Shaping a minibinder against the methionine sulfoxide reductase MsrB

This site on peptide methionine sulfoxide reductase MsrB poses a mixed chemical problem. Built mostly from loops, it sets aromatic rings and prolines beside charged side chains and backbone groups, so a partner must cover greasy surface without stranding polar atoms away from water. The partner here is a helical minibinder of 74 residues. Every structure described, and every gain, loss or lack of change in binding, is a computational estimate rather than a measurement.

Target sequence: MTVPRLFLLLALAALAMPASAQTDAELRQRLTPMQYRVTQEDATEPPFRNAYWDHDEDGIYVDVVSGEALFSSKDKYTSGTGWPSFTRPLSPRAIRTVTDRSGGMVRTEVRSRRADSHLGHVFNDGPRPTGKRYCMNSAALRFIPAARLRAEGYARYAPLFE

Starting binder: SKALFELALALWYKLQERYGASRGDYLYQGIAGRGNFIRRFFARLKKAGASEAALPDAADRFAAVVEEVKRILQ

A model of the two together, with the target as the first chain:
């Protein structure tokens, strides 16, 4: 196979890469140590010592790795746990759930779809309307204020706050 | 208040130290997710003669806190 076969093999390898397409070295350079530990190593940040546990400004929360839109402030509530908590994601397609058996218990881990970032866990002790508590690490999230949505490429979500 | 957040932090670290990161966090989440846990726990400490100002030292009572929390979750 000539040069076209090599190009095809390289293109196939690119398609198999994670959605982020970022190397580990690039992630370590760009992410803070806590952001890296949370998103890449499945760590949980301390409660009440994180950016968004008491944040109540209108806007959305995106994956710090990929920029994928994950949660809306409209679905955020104060759980009292010490982490930002949401009743639902912006779209069920933005996240995926994984059974987490670590430590000999069963929990439901929440990961981002595009970058496969560890976000946190979802619990069944949340309020109406869903009964769900999406307990997310702030270090996995970046907040985009409602006033900045159109400017930052999130125009499709601006109507949520208008 | 600030003292209640420090108690919650200490509890979270102590549970992880005692039971491992995953199980310790799981136990904390079950407790904290029931809402107002920290205020109820502090109210029980106050009824037993502890003051809010002594809450940093309440971490030394880790075993008693864990047992009380287990009782609440039953």
């Amino acid at each position: 196979m000539t040069v076209p076969r090599l190009f095809l093999l390289l293109a196939l390898a690119a398609l198999a890469m994670p959605a982020s397409a970022q190397t580990d070295a690039e992630l370590r350079q760009r992410l803070t140590p806590m952001q890296y530990r949370v998103t890449q190593e499945d760590a949980t940040e301390p409660p009440f010592r994180n950016a968004y546990w008491d944040h109540d400004e209108d806007g959305i929360y995106v994956d710090v790795v990929s920029g994928e839109a994950l949660f809306s402030s409209k679905d955020k509530y104060t759980s009292g746990t010490g982490w930002p908590s949401f009743t639902r994601p912006l779209s069920p397609r933005a996240i995926r759930t994984v059974t987490d058996r670590s430590g000999g218990m069963v929990r439901t881990e929440v990961r981002s779809r595009r970058a496969d970032s560890h976000l946190g866990h979802v619990f069944n002790d949340g309020p109406r309307p869903t009964g769900k508590r999406y307990c997310m690490n702030s270090a996995a999230l970046r907040f985009i204020p409602a006033a900045r949505l159109r400017a930052e490429g999130y125009a499709r979500y601006a109507p949520l706050f208008e | 208040s600030k003292a209640l957040f420090e108690l919650a932090l200490a509890l979270w670290y102590k549970l992880q130290e005692r039971y491992g990161a995953s199980r310790g966090d799981y136990l904390y989440q079950g407790i904290a997710g029931r809402g107002n846990f920290i205020r109820r726990f502090f109210a029980r400490l106050k009824k037993a003669g502890a003051s809010e100002a002594a809450l940093p030292d309440a971490a030394d009572r880790f075993a008693a806190v864990v047992e009380e929390v287990k009782r609440i979750l039953q």

At the outset, binder helix 1 lies along the target's Thr44 to Arg49 loop, while helix 2 runs from target Ser102, Met105 and Arg107 toward Trp83 and Thr81. Each design is compared with the parent sequence, meaning the best one so far, and its substitutions are carried forward only if it improves on that parent.

S22F+A32S yields a binder predicted to grip the target less firmly than the parent sequence. In helix 2, Ser22 hydrogen-bonds to target Ser102. Phenylalanine spreads over target Asp100, Ser102 and Met105 but cannot make that bond, while serine at binder position 32 keeps alanine's contact with target Thr81. The lost bond is a plausible cost, though neither substitution is tested alone.

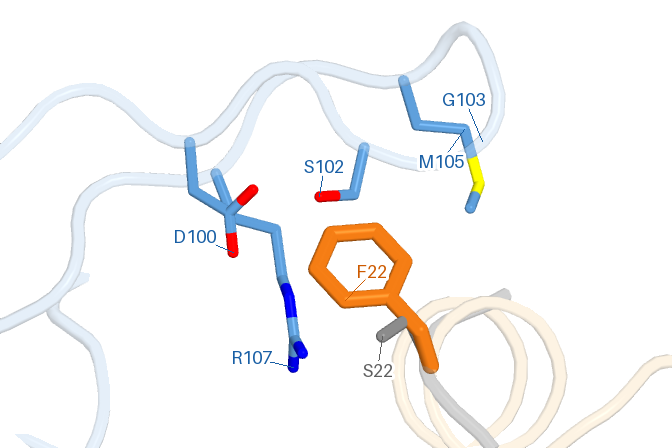
S22F near target Asp100, Ser102 and Met105, with the old side chain gray, the new one orange and target residues blue. Here and below, any dashes link polar atoms that lie close in one sampled model; the text follows the consensus of the predictions, so the two can differ.

I'd call E6K+I38V neutral for predicted binding. Reversing the charge of Glu6 in helix 1 removes its salt bridge to target Arg49, and shortening Ile38 in helix 2 ends a glancing contact with target Gly80. Both interactions appear dispensable.

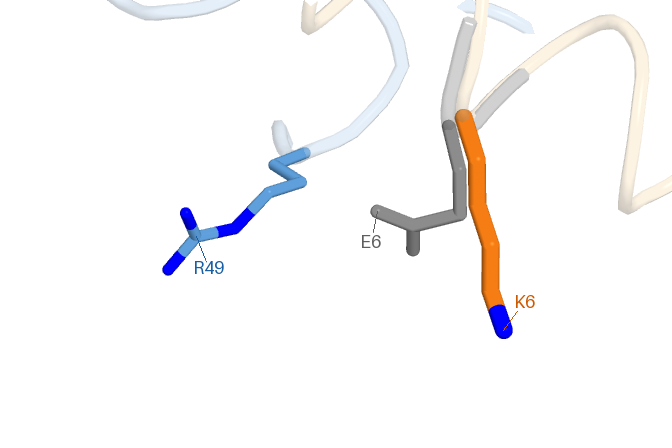
E6K shown with target Arg49.

F5Y+Q29A is expected to make a worse binder. Tyr5 in helix 1 rests on target Phe48 and Trp53, as phenylalanine does. In helix 2, however, alanine is too short to reproduce Gln29's packing against target Trp83 and Phe123 or its hydrogen bond to Arg133. Binder Asp25 also shifts from target Arg107 to Thr44, which binder Trp12 no longer touches. Trimming Gln29 seems the likelier cause.

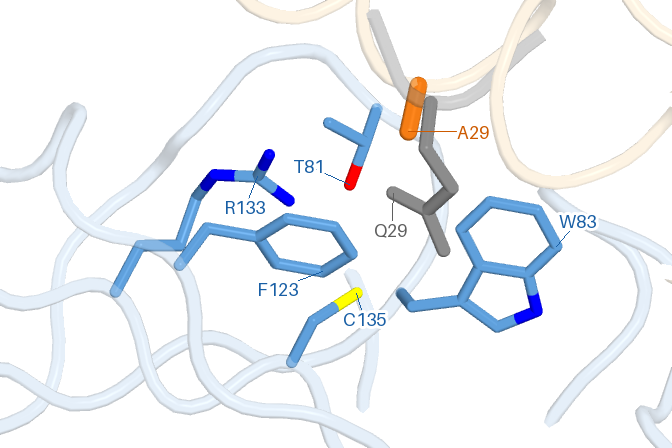
Q29A with target Trp83, Phe123 and Arg133.

The F5W+R23L variant is predicted to bind far less strongly than the parent sequence. In the parent, Phe5 meets target Phe48 and Trp53, and Arg23 in helix 2 lies against target Met105. The variant cannot be placed reliably on the target, so crowding by the larger ring is only a guess, and the leucine could also be responsible.

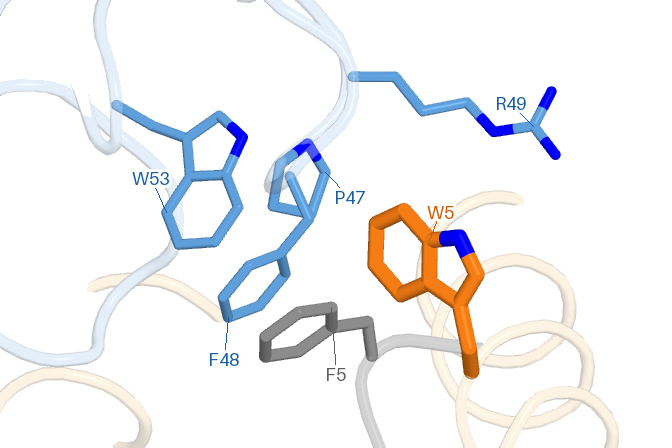
F5W with target Phe48 and Trp53.

For S22L+R23T, the computed result is weaker binding. Binder Thr23 still reaches target Met105, but Leu22 gives up the hydrogen bond to target Ser102 and merely grazes Arg107. Two different hydrophobic replacements for binder Ser22 have now accompanied a loss, suggesting that a small polar group suits this spot.

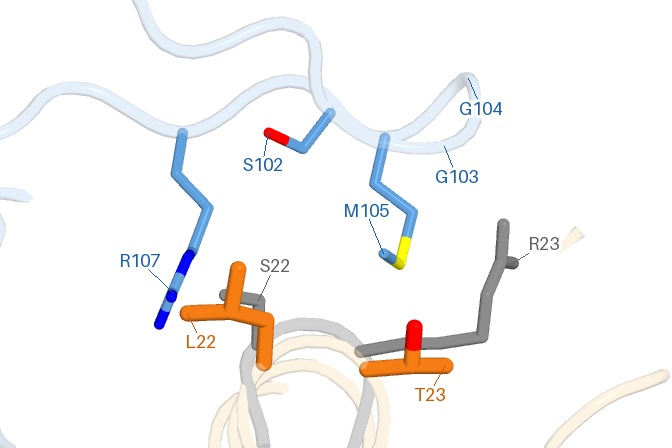
S22L+R23T with target Ser102, Met105 and Arg107.

Adding F5N+N36Q to the binder should make binding tighter. Asn5 stays against target Phe48 but leaves Trp53, and position 36 in helix 2 has no lasting contact as either amide. These contacts do not explain the gain, although they suggest that binder position 5 needs no aromatic ring. Both substitutions enter the parent sequence.

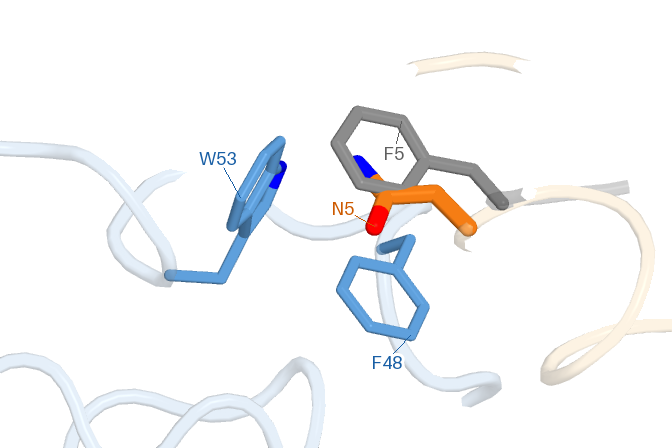
F5N with target Phe48 and Trp53.

D25N+Q29F gives a binder with a looser modelled grip than its parent. Neutralizing Asp25 in helix 2 replaces a salt bridge to target Arg107 with a hydrogen bond to Thr44. Binder Phe29 covers target Trp83 and Phe123 and reaches Cys135, but loses the hydrogen bond to Arg133. Together with the alanine variant, this hints that glutamine's polar tip matters, though the missing charge may contribute.

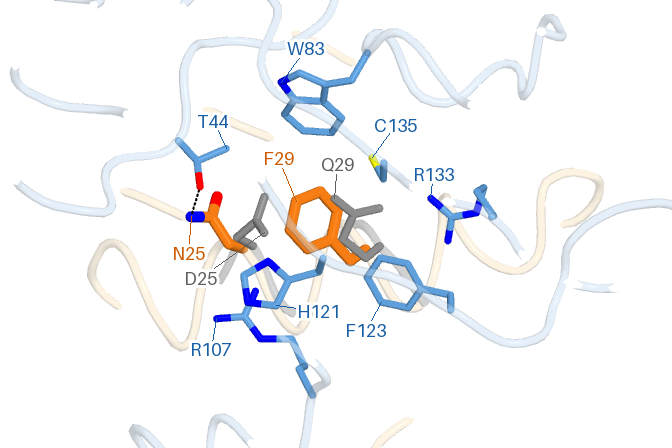
D25N+Q29F with target Thr44, Trp83, Arg107, Phe123 and Arg133.

I'd call R23K+Y28R a heavy loss for predicted binding. The parent's Tyr28, in helix 2, sits against target Pro47 and Trp83 and hydrogen-bonds to the Thr81 backbone. Its Arg23 touches target Met105 and bonds to the Gly103 backbone. No dependable complex emerges for the variant. Lysine is the milder change, so suspicion falls on putting a flexible, charged side chain where a ring meets nonpolar surface.

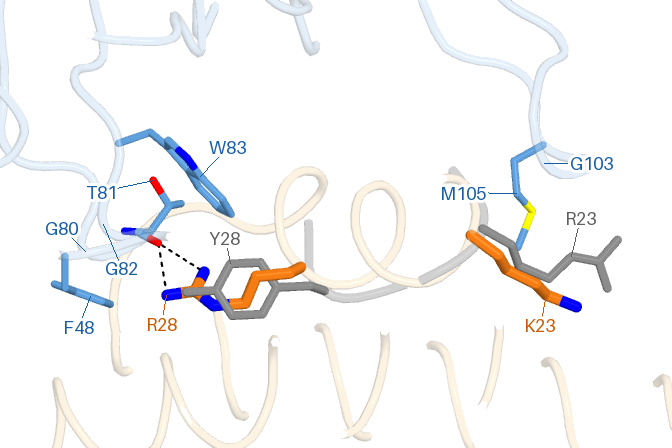
R23K+Y28R with target Thr81, Trp83, Gly103 and Met105.

N5D+E6S is, by prediction, probably a neutral change. Binder Asp5 keeps the contact with target Phe48, while Ser6 drops the salt bridge to target Arg49, again without evident cost. Elsewhere, binder Gln36 picks up target Tyr77, Ser79 and Asp125, and binder Gln29 slips off target Trp83, so gains and losses may cancel.

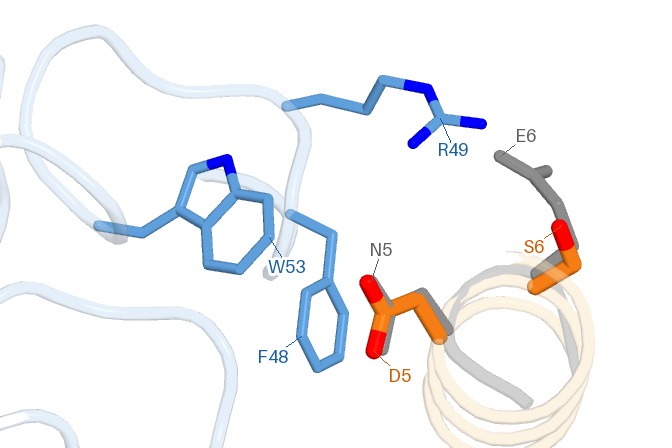
N5D+E6S with target Phe48, Arg49 and Trp53.

The G33R+F41E variant is modelled as binding more strongly than the parent sequence. Gly33 in helix 2 only brushes the target. Arginine reaches across to form a salt bridge with target Asp125, hydrogen-bonds to the backbones of Ser79 and Asp125, and lies against Thr81 and Arg133. These interactions plausibly outweigh repulsion from the nearby positive charge of target Arg133. Binder Gln36 also settles on target Ser79, and binder Asp25 exchanges target Arg107 for Thr44. Position 41, further along helix 2, makes no persistent contact before or after, so the arginine is the likelier contributor, though it is not isolated. Both substitutions are carried forward.

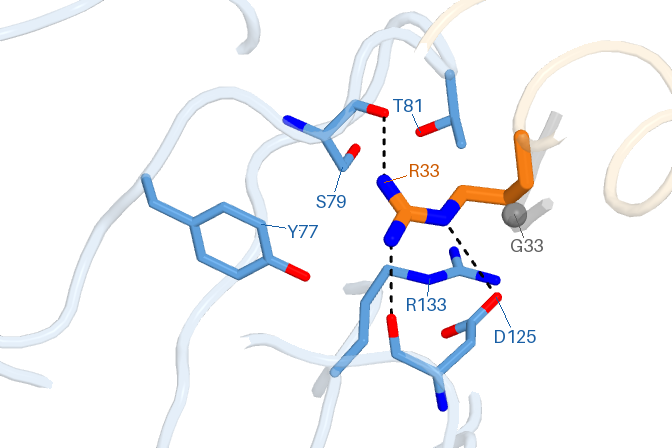
G33R with target Ser79, Thr81, Asp125 and Arg133.

For W12G+R39T, the computed result is much weaker binding. Trp12 in helix 1 spreads its broad ring across target Glu45, Pro46, Pro47 and Trp83. Glycine keeps none of this and also tends to destabilize helices. Position 39 in helix 2 stays clear of the target either way, which points to the missing tryptophan.

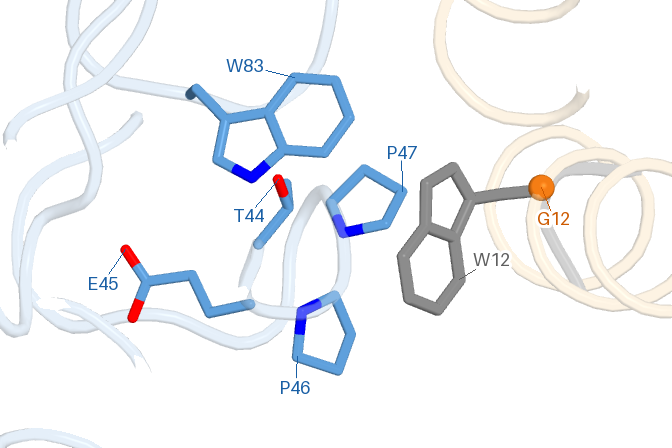
W12G with target Glu45, Pro46, Pro47 and Trp83.

Adding Y28R+R33H should weaken binding greatly. The pair removes both the binder's ring against target Pro47 and Trp83 and the arginine that pairs with target Asp125. Histidine is shorter and mostly uncharged, so it is unlikely to fill the same role. With no trustworthy model of this complex the blame cannot be divided, but arginine at binder position 28 again accompanies a large loss.

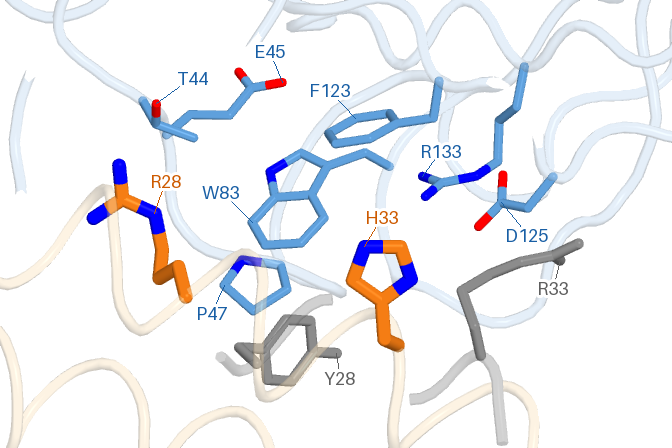
Y28R+R33H with target Pro47, Trp83, Asp125 and Arg133.

R23Q+Y28F yields a binder expected to hold the target about as firmly as the parent sequence. Binder Gln23 maintains the contact with target Met105. Binder Phe28 loses the contact and hydrogen bond with target Thr81 but remains against Pro47 and Trp83. Set beside the arginine variants, this suggests that the tyrosine's ring matters more than its hydroxyl.

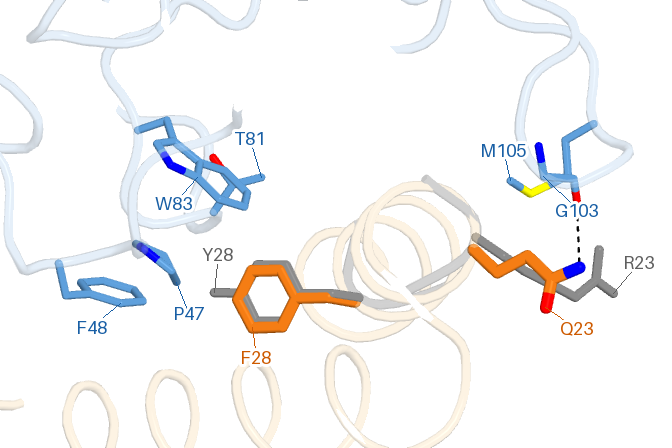
R23Q+Y28F with target Pro47, Thr81, Trp83 and Met105.

I'd call W12D+Y28W a major setback for predicted binding. In the parent, Trp12 and Tyr28 share the target's Pro47 and Trp83 surface. Aspartate offers a small charged group in place of a broad ring, and a tryptophan at position 28 evidently does not compensate. The variant's placement is too uncertain to show whether that larger ring does harm of its own.

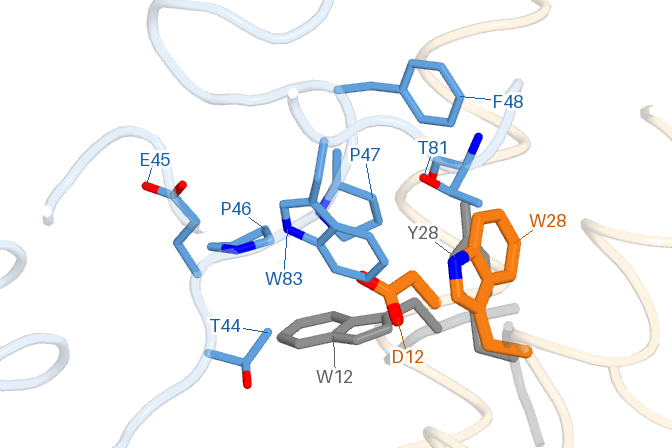
W12D+Y28W laid onto the parent's pose, with target Pro46, Pro47, Thr81 and Trp83.

R39L+R40E is expected to make a better binder. Neither arginine in this part of helix 2 holds on to the target. Leu39 does not either, and Glu40 just skims target Thr78. Further away, binder Asp25 leaves target Thr44 and regains its salt bridge with Arg107. Reduced positive charge on the helix might help, but the local contacts offer little explanation. Both substitutions join the parent sequence.

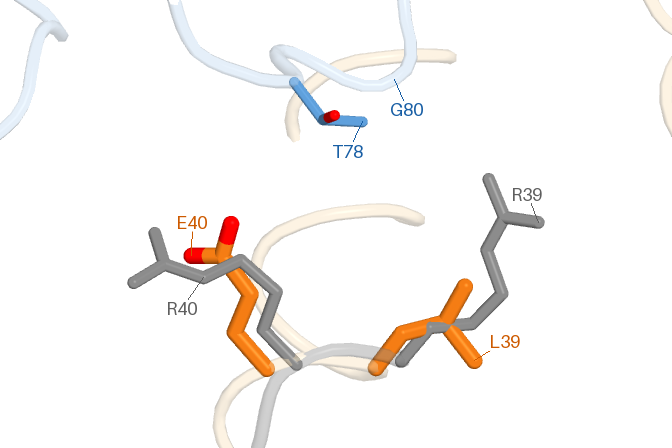
R39L+R40E with target Thr78 and Gly80.

For A8M+L39R, computed binding is essentially unaltered. Met8 in helix 1 touches target Phe48 just as alanine does, finding no new partner, and the binder's restored Arg39 stays off the target. Unless the two effects cancel, Leu39 is unimportant, which makes Glu40 the likelier source of the preceding gain.

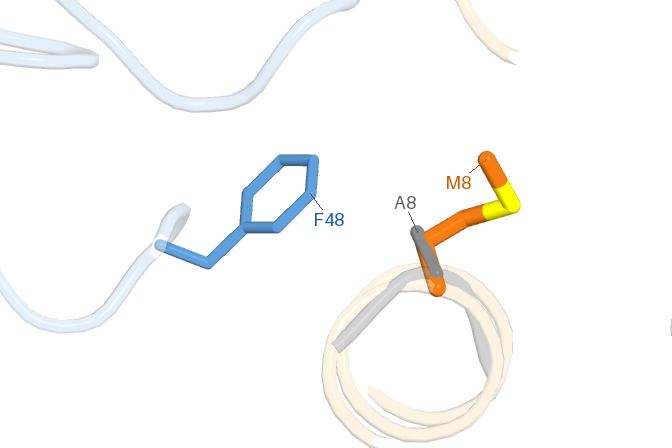
A8M with target Phe48.

The best design overall carries F5N+G33R+N36Q+R39L+R40E+F41E. It is predicted to bind far better than the starting binder, and its interface is modelled with confidence.

Final binder: SKALNELALALWYKLQERYGASRGDYLYQGIARRGQFILEEFARLKKAGASEAALPDAADRFAAVVEEVKRILQ

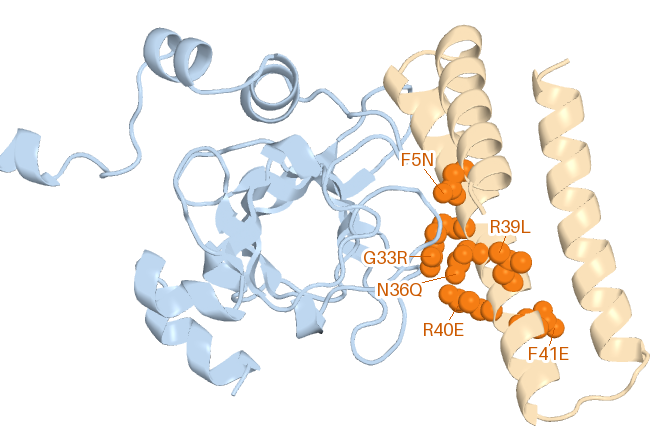
The whole final complex, with the target pale blue, the binder pale orange and side chains that differ from the start as orange spheres.

The predictions favor a binder with an aromatic center: tryptophan at position 12 and tyrosine or phenylalanine at 28, together covering target Pro47 and Trp83. Around it they favor polar side chains matched to their partners, with binder Ser22 facing target Ser102, binder Gln29 reaching target Arg133, and binder Arg33 engaging target Asp125 and the nearby backbone. Binder Asp25 pairs with target Arg107 in the best design, though that bridge comes and goes.

There appears to be more freedom at binder positions 6, 8 and 39, while 5 accepts asparagine or aspartate and 23 accepts glutamine. Glutamates at 40 and 41 accompany predicted gains for reasons that remain unclear. The predictions argue against glycine or aspartate at 12, arginine at 28, bulky hydrophobic groups at 22, and side chains at 29 that cannot hydrogen-bond. Because the substitutions come in pairs, each of these single-position preferences remains an inference.